A nanobody against an NlpC/P60 domain protein, one substitution round at a time

The surface this nanobody covers is mostly greasy. It combines one face of a helix, the edge of a strand region rich in valine, and a proline-containing loop between them, with a few charged and polar groups at the rim. The target is an NlpC/P60 domain-containing protein from Pseudomonadota, a family best known for enzymes that cut cell-wall peptides. Every structure and every binding outcome here is computed; none has been measured at the bench.

Target sequence: MDIPYRYGGNTPKGGFDCSGLIVYVYNKAAGIKLPRTIQLMSTKGRSIEGQPPAPGDLVFFNTTGEKYSHAGIYVGQGRFVHAPSAGGTVRLDYITSPYWAAKFTEARRITP
Starting nanobody sequence: EVQLVESGGGLVQAGGSLRLSCVASGITSNVNAMAWYRQPPGNERDWVATILVELIFYADSVKGRFTVSRDNAKNTLYLQMNSLEPEDTATYYCWDNFNQIWGQGTLVTVSS

Co-folded model of the target and the binder:
């Protein structure tokens, strides 16, 4: 994947920020209109607390000192896709890596 | 009322190719956000691939050999499997996270 991170971006051609990627996927995949901020997204669906995530679940992280400051979409076997930050690209990371495990907040399932 | 039906499995010699189909039906079904899994005989289900709109992710064991595609007009997800090896022998399933459903599976047997 080589789609660039772009602040305010929400299209593949224009690039994505972290919430823009999620809004795009959920709109195109299921017609679900998620809020544009991670904090508001974190109020949607239900927590899957204690269960393994499934492909399509949202995964939330604390990257700024605030819970729910970053998010991505789980894709399988511990991997999630996200637009990490300026200067980067949409990429996969492991939830269980030392960096991401230390920042993990929760996973949530959005169903119609 | 949402159903997933896989087809296209069969017996193939090593080095051969097969194309699997997953037809999704029902009011809220679609193929823009789904996953392929496989279950080798006597083993657990293994993740194979996830599609999130234009973003497609593969397990390392199949990358470069398998390709996911879709036809939204037919509500069908495809798995093109090339350069098949005996280790690819499994029942292949598609999975829809939004509806929390599996298909019935289609058996692929790769002979040496």

Numbering simply runs along each chain, so it won't match the usual antibody schemes. In the starting model, binder Phe57 (CDR2) sits on target Met1, Val75, Val81 and Leu92, while Val53 and Glu54 meet the helix around Tyr24. In CDR3, Asn97 lies at target Pro55 and Phe98 lies on the helix at Tyr26, Ala29 and Ala30. Each round below changes the best design so far, which I'll call the parent.

Round 1 makes two CDR3 substitutions, Phe98 to Ile and Gln100 to Ser. Phe98 rests on target Tyr26, Ala29 and Ala30, and Gln100 hydrogen-bonds to Arg109. Introducing the pair is predicted to raise binding to the target, so it becomes the parent. Ile98 packs against Tyr26, Ala30, Ile32 and Pro112, and Ser100 keeps a hydrogen bond to Arg109. A compact greasy side chain probably suits this patch, but the round can't separate the two changes.

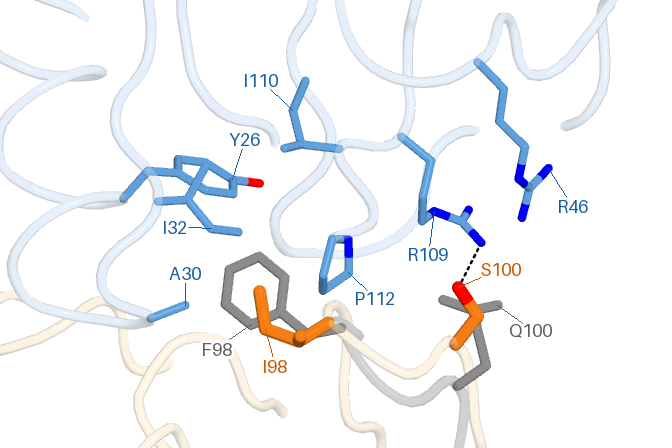
Close-up of Phe98 to Ile and Gln100 to Ser, with old side chains gray, new ones orange, and target residues including Tyr26, Ala30, Arg109 and Pro112 in blue. These views use one predicted model apiece and draw its polar contacts as dashes; the description keeps to bonds found in a majority of the models.

Round 2 changes CDR2 twice, Val53 to Gly and Phe57 to Tyr. Val53 packs on target Val25, Lys28 and Ala29; Phe57 packs on Val75, Val81 and Leu92. The double variant is expected to lose a great deal of affinity, and the parent stays. The binder lands in a different pose, with Tyr57 against target Gly50 and Gly53 only grazing Ala101. Likely factors are glycine's missing side chain and tyrosine's added hydroxyl in a greasy site.

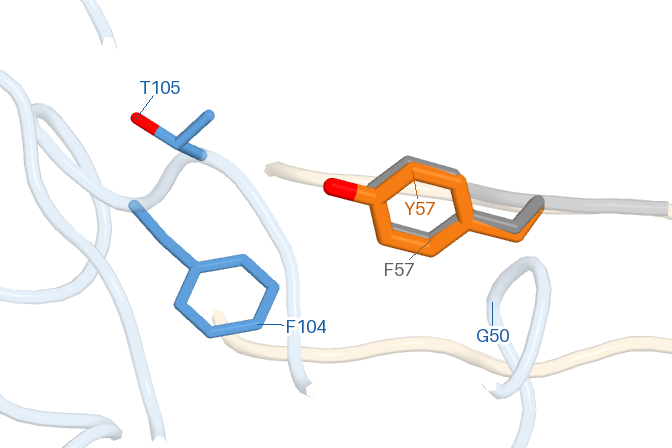
Close-up of Phe57 to Tyr, the old binder laid onto the new pose, with target Gly50, Phe104 and Thr105 drawn.

Round 3 brings in Thr50 to Tyr and Val53 to Ile, also in CDR2. Thr50 touches target Pro55 and Val75 and hydrogen-bonds to the backbone of Val75; Val53 is on the helix as before. From what the model says, the pair likely diminishes binding severely, and it is dropped. Neither new residue is placed with any certainty, so there are no contacts to interpret. Tyrosine's much greater bulk at position 50 is one plausible problem.

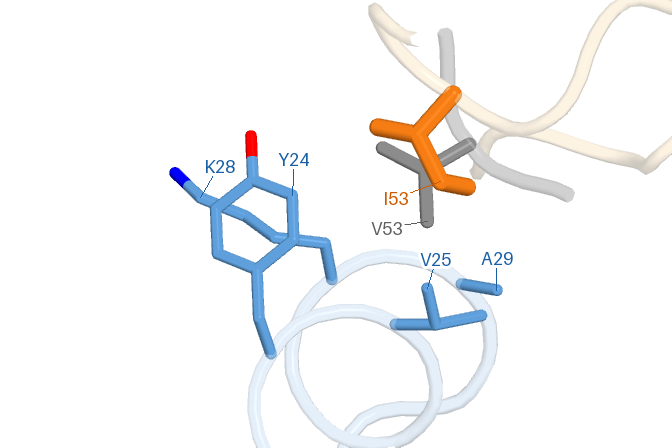
Close-up of Val53 to Ile, with target Tyr24, Val25, Lys28 and Ala29 drawn.

Round 4 is a single CDR3 substitution, Asn97 to Leu. Asn97 packs on target Pro55 and Gly56 and hydrogen-bonds to Asp57 and to the backbone of Pro55. For binding to the target, this one is predicted to be beneficial, and it is carried forward. Leu97 gives up those hydrogen bonds but still packs on Pro55 and Gly56, while the pose shifts and binder Asp46 picks up a hydrogen bond to target Gln77. A greasy side chain against proline is probably worth more here than a polar one.

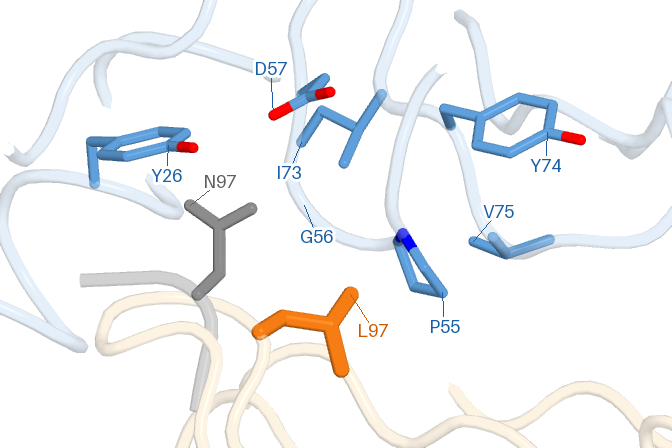
Close-up of Asn97 to Leu, with target Tyr26, Pro55, Gly56, Asp57, Ile73, Tyr74 and Val75 drawn.

Round 5 pairs Phe57 to Trp with Ile98 to Glu. Phe57 now packs on target Val81 and Leu92. Ile98 packs on Tyr26, Ala29 and Ala30, and its backbone hydrogen-bonds to Thr111. With both in place, the target is predicted to be engaged far worse than by the parent, which is kept. The binder moves elsewhere: Trp57 meets target Gly50 and Phe104, and Glu98 meets Thr96. Putting a negative charge on a greasy patch is a likely contributor, though the tryptophan may share the blame.

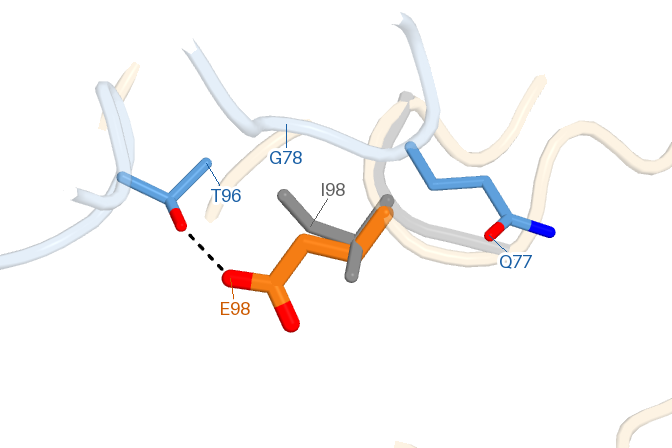
Close-up of Ile98 to Glu, the old binder laid onto the new pose, with target Gln77, Gly78 and Thr96 drawn.

Round 6 tests Leu97 to Ile alone. Leu97 packs on target Pro55 and Gly56. Applied to this binder, the substitution is predicted to be detrimental to binding the target, and the parent stands. Ile97 keeps Pro55 but loses Gly56, and the nearby Trp95 loses its hydrogen bond to the backbone of Pro55. Isoleucine is just as greasy, so the difference probably lies in its branched shape.

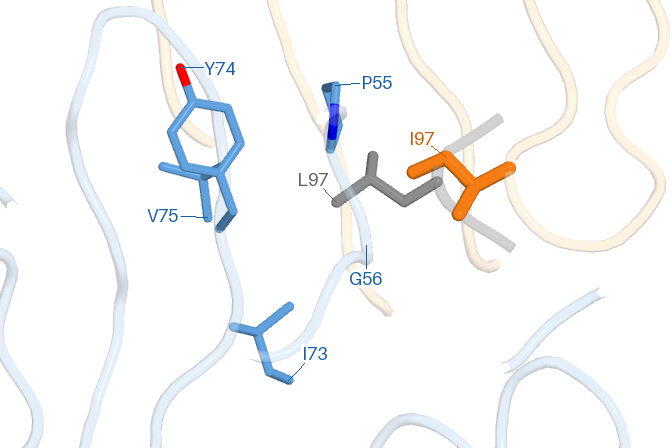
Close-up of Leu97 to Ile, with target Pro55, Gly56, Ile73, Tyr74 and Val75 drawn.

Round 7 combines Glu54 to Arg in CDR2 with Ser100 to Asn in CDR3. Glu54 hydrogen-bonds to target Tyr24, while Ser100 makes only slight contact with Arg109. Introducing the two is predicted to lower binding to the target, so neither is kept. Arg54 packs on Pro12 instead, and Asn100 hydrogen-bonds to Thr111. The lost bond to Tyr24 may explain the result, but the two effects aren't separated.

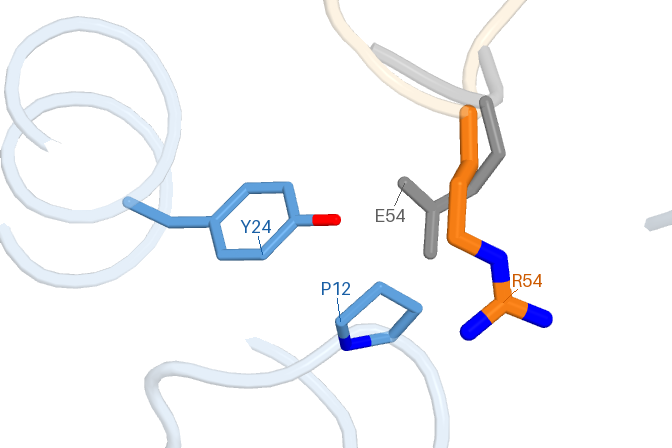
Close-up of Glu54 to Arg, with target Pro12 and Tyr24 drawn.

Round 8 is Phe57 to Pro on its own. The phenylalanine packs on target Val81 and Leu92. The Pro57 variant is predicted to lose affinity by a wide margin, and the parent is unchanged. Pro57 touches Val75 and Leu92 but no longer Val81, and binder Asn32, Tyr37 and Asp46 each lose a hydrogen bond to the target. Proline is smaller and not aromatic, so it probably fills this greasy site poorly.

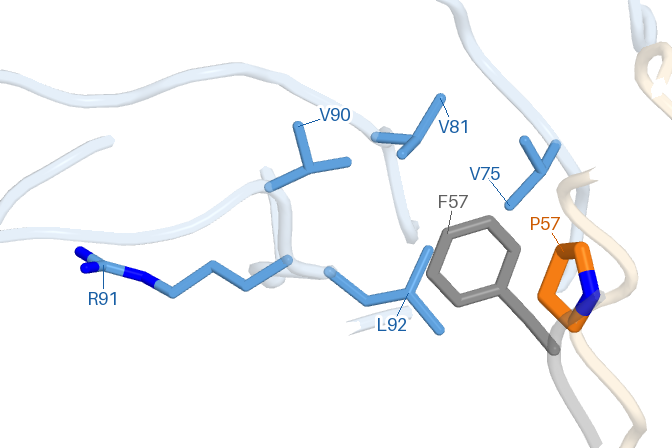
Close-up of Phe57 to Pro, with target Val75, Val81, Val90, Arg91 and Leu92 drawn.

Round 9 takes Leu55 to Phe together with Leu97 to Gly. Leu55 packs on target Ile3, and Leu97 on Pro55 and Gly56. From what the model says, the pair likely has almost no effect on binding, and the parent stays. Phe55 reaches Met1, Ile3 and Leu21, whereas Gly97 makes only faint contact. The larger greasy group at 55 may be offsetting what is lost at 97.

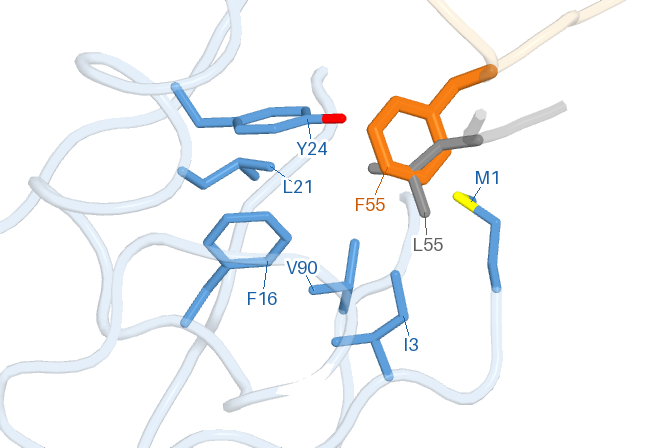
Close-up of Leu55 to Phe, with target Met1, Ile3, Phe16, Leu21, Tyr24 and Val90 drawn.

Round 10 works on the same two positions with Leu55 to Thr and Leu97 to Asn. The old contacts are again Ile3 for Leu55, and Pro55 and Gly56 for Leu97. For binding to the target, this pair is predicted to be strongly detrimental, so it goes no further. The model can't place either new side chain reliably. Both are more polar than leucine, which fits poorly with greasy neighbors.

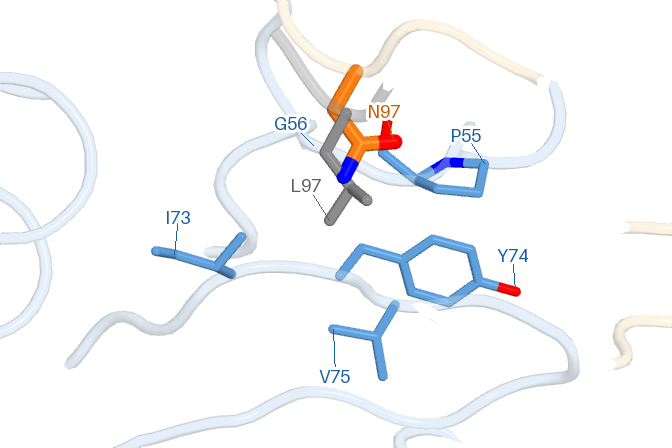
Close-up of Leu97 to Asn, with target Pro55, Gly56, Ile73, Tyr74 and Val75 drawn.

Round 11 joins Phe57 to Val with Leu97 to Asp. Phe57 packs on target Val81 and Leu92, Leu97 on Pro55 and Gly56. With both changes, the target is predicted to be engaged far worse than by the parent, which remains. Again neither residue has a trustworthy position. Valine is much smaller than phenylalanine and aspartate brings a charge, and either could be responsible.

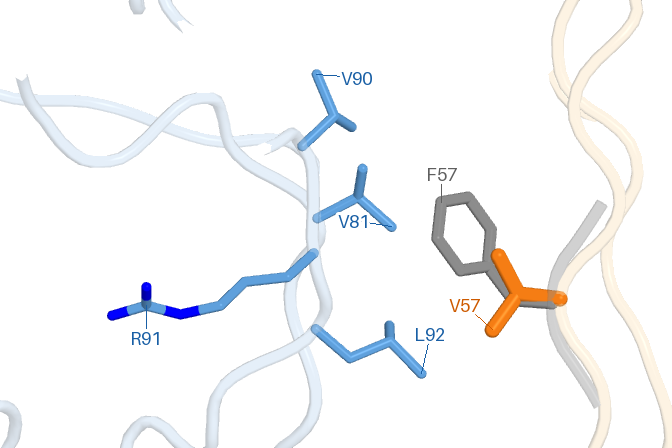
Close-up of Phe57 to Val, the variant laid onto the earlier design's pose, with target Val81, Val90, Arg91 and Leu92 drawn.

Round 12 has Asn30 to Ser in CDR1 and Ile98 to Phe in CDR3. Asn30 hydrogen-bonds to the backbone of target Ala29; Ile98 packs on Tyr26, Ala29 and Ala30, with a backbone hydrogen bond to Thr111. Applied to this binder, the pair is predicted to be detrimental to binding, and the parent holds. Ser30 hardly meets Ala29. Phe98 keeps the packing but not the bond to Thr111. Those lost hydrogen bonds are the likeliest reason.

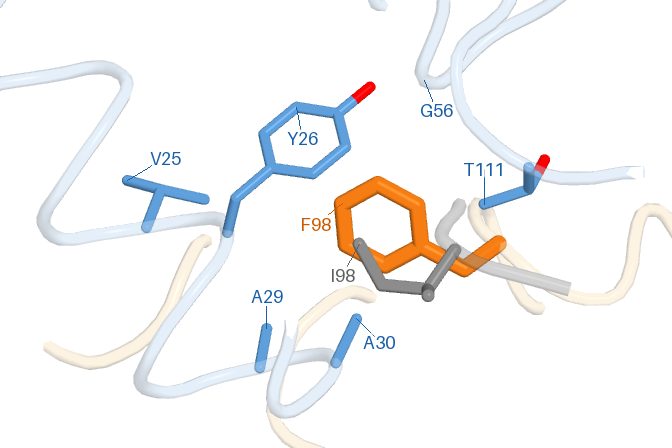
Close-up of Ile98 to Phe, with target Val25, Tyr26, Ala29, Ala30, Gly56 and Thr111 drawn.

Round 13 sets Leu55 to Lys beside Leu97 to Ile. Leu55 packs on target Ile3, Leu97 on Pro55 and Gly56. Introducing both is predicted to lower binding to the target drastically, so the parent is retained. Lys55 hydrogen-bonds to the backbone of Met1, and Ile97 packs only on Pro55. Ile97 alone costs less in round 6, so the charged lysine probably adds a penalty of its own.

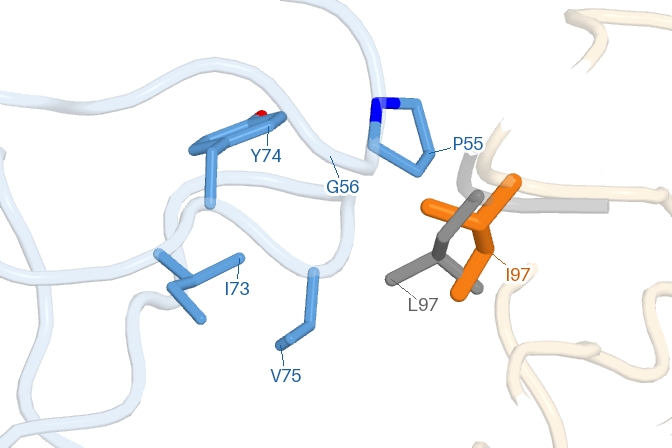
Close-up of Leu97 to Ile, with target Pro55, Gly56, Ile73, Tyr74 and Val75 drawn.

Round 14 is Phe57 to Ser alone, at the site facing target Val81 and Leu92. The Ser57 variant is predicted to lose affinity heavily, and the parent stays. Ser57 touches Val75 and Leu92 but not Val81. A small polar side chain probably leaves this greasy site poorly filled.

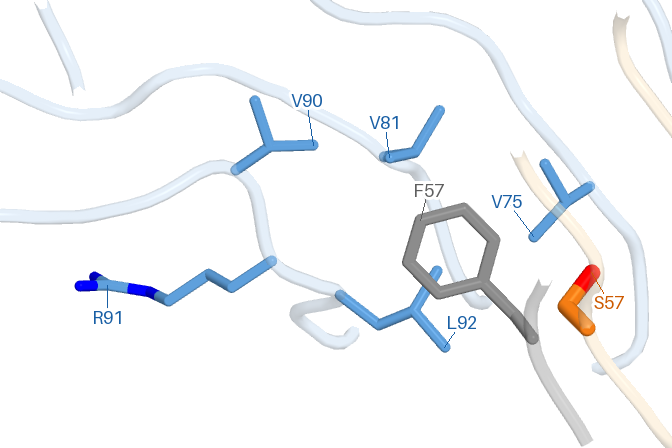
Close-up of Phe57 to Ser, with target Val75, Val81, Val90, Arg91 and Leu92 drawn.

Round 15 couples Asn32 to Ile in CDR1 with Ser100 to Gln in CDR3. Asn32 packs on target Ala29 and hydrogen-bonds to the backbone of Lys28; Ser100 makes little contact with Arg109. From what the model says, the pair likely enhances binding, and it becomes the parent. Ile32 packs on Lys28 and Ala29, while Gln100 hydrogen-bonds to Asp57 and Arg109. The longer polar side chain at 100 probably helps, but the share due to each change is unknown.

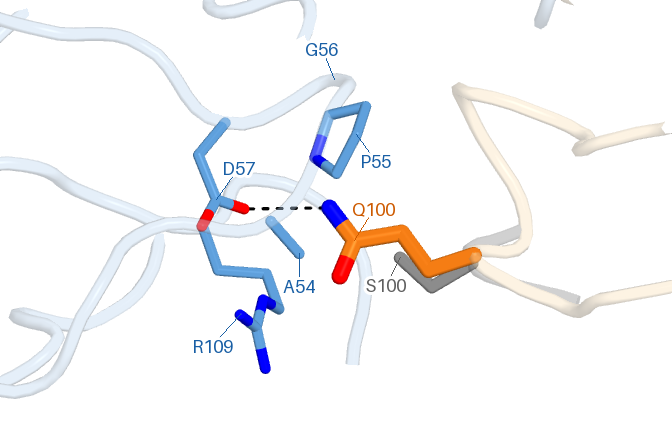
Close-up of Ser100 to Gln, with target Ala54, Pro55, Gly56, Asp57 and Arg109 drawn.

Round 16 is Ile32 to Leu, where the isoleucine packs on target Lys28 and Ala29. For binding to the target, it is predicted to be roughly neutral, so the parent is kept. Leu32 still packs on Ala29 but not on Lys28. The two side chains are about equally greasy and similar in size, which may be why little changes.

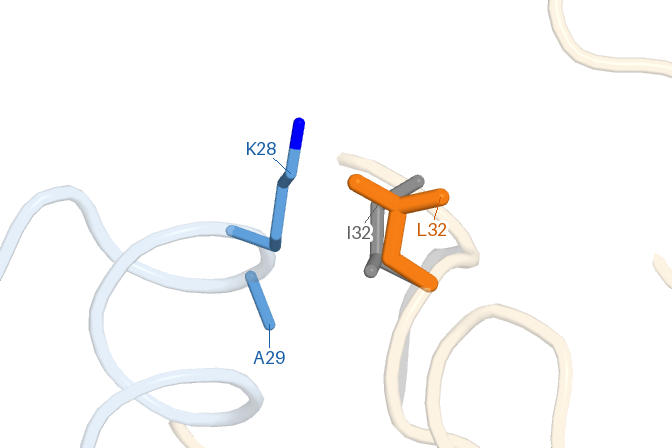
Close-up of Ile32 to Leu, with target Lys28 and Ala29 drawn.

Round 17 puts Ile56 to Thr with Leu97 to Met. Ile56 has no steady contact with the target, and Leu97 packs on Pro55 and Gly56. With these in place, the target is predicted to be engaged worse than by the parent, which stays. Met97 keeps both contacts and Thr56 gains none. Binder Leu52 loses its packing on Val81, but the contacts don't clearly explain the drop.

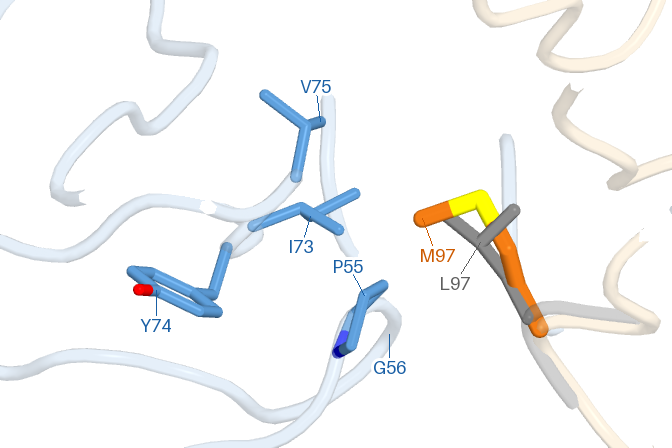
Close-up of Leu97 to Met, with target Pro55, Gly56, Ile73, Tyr74 and Val75 drawn.

That was the last round, and the best design overall is the parent set in round 15. It differs from the start by Ile32, Leu97 and Ile98, with Gln100 back to its original identity, and it is predicted to bind far better than the start.

Final nanobody sequence: EVQLVESGGGLVQAGGSLRLSCVASGITSNVIAMAWYRQPPGNERDWVATILVELIFYADSVKGRFTVSRDNAKNTLYLQMNSLEPEDTATYYCWDLINQIWGQGTLVTVSS

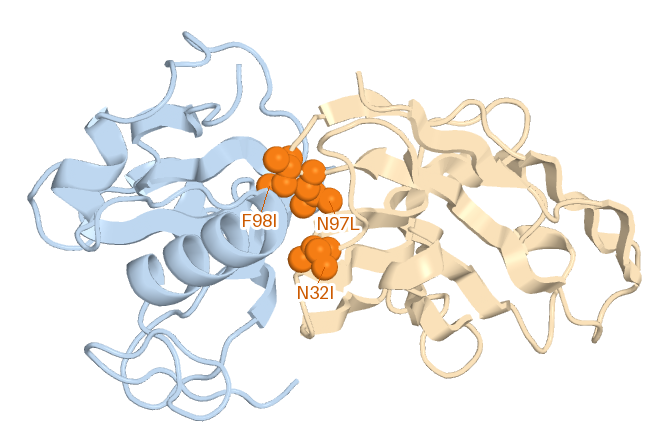
The whole final complex, with the target pale blue, the binder pale orange, and the side chains that differ from the start as orange spheres.

So what does this target want from a binder? The clearest signal is at position 57. The predictions favor phenylalanine against target Val81 and Leu92: proline and serine each fail badly alone, and tyrosine, tryptophan and valine fail in pairs. At 97 they favor leucine against Pro55 and Gly56. It beats asparagine and isoleucine in single swaps, and methionine and aspartate fare worse in pairs, although glycine breaks even alongside Phe55.

At 98, isoleucine on the helix looks best, with glutamate and phenylalanine both in losing pairs. Position 55 appears to want a greasy side chain near Ile3; phenylalanine is tolerated in a pair, while lysine and threonine are poor bets. Position 32 accepts isoleucine or leucine about equally. Keeping Val53 and Thr50 is the safer choice, though neither was tested alone.

Polar groups seem to earn their place at the rim: Asn30 at the backbone of Ala29, Glu54 at Tyr24, and Gln100 at Asp57 and Arg109. The evidence for all three comes from paired changes, so hold it loosely. Above all, the predictions advise against putting charge on the greasy center or shrinking Phe57.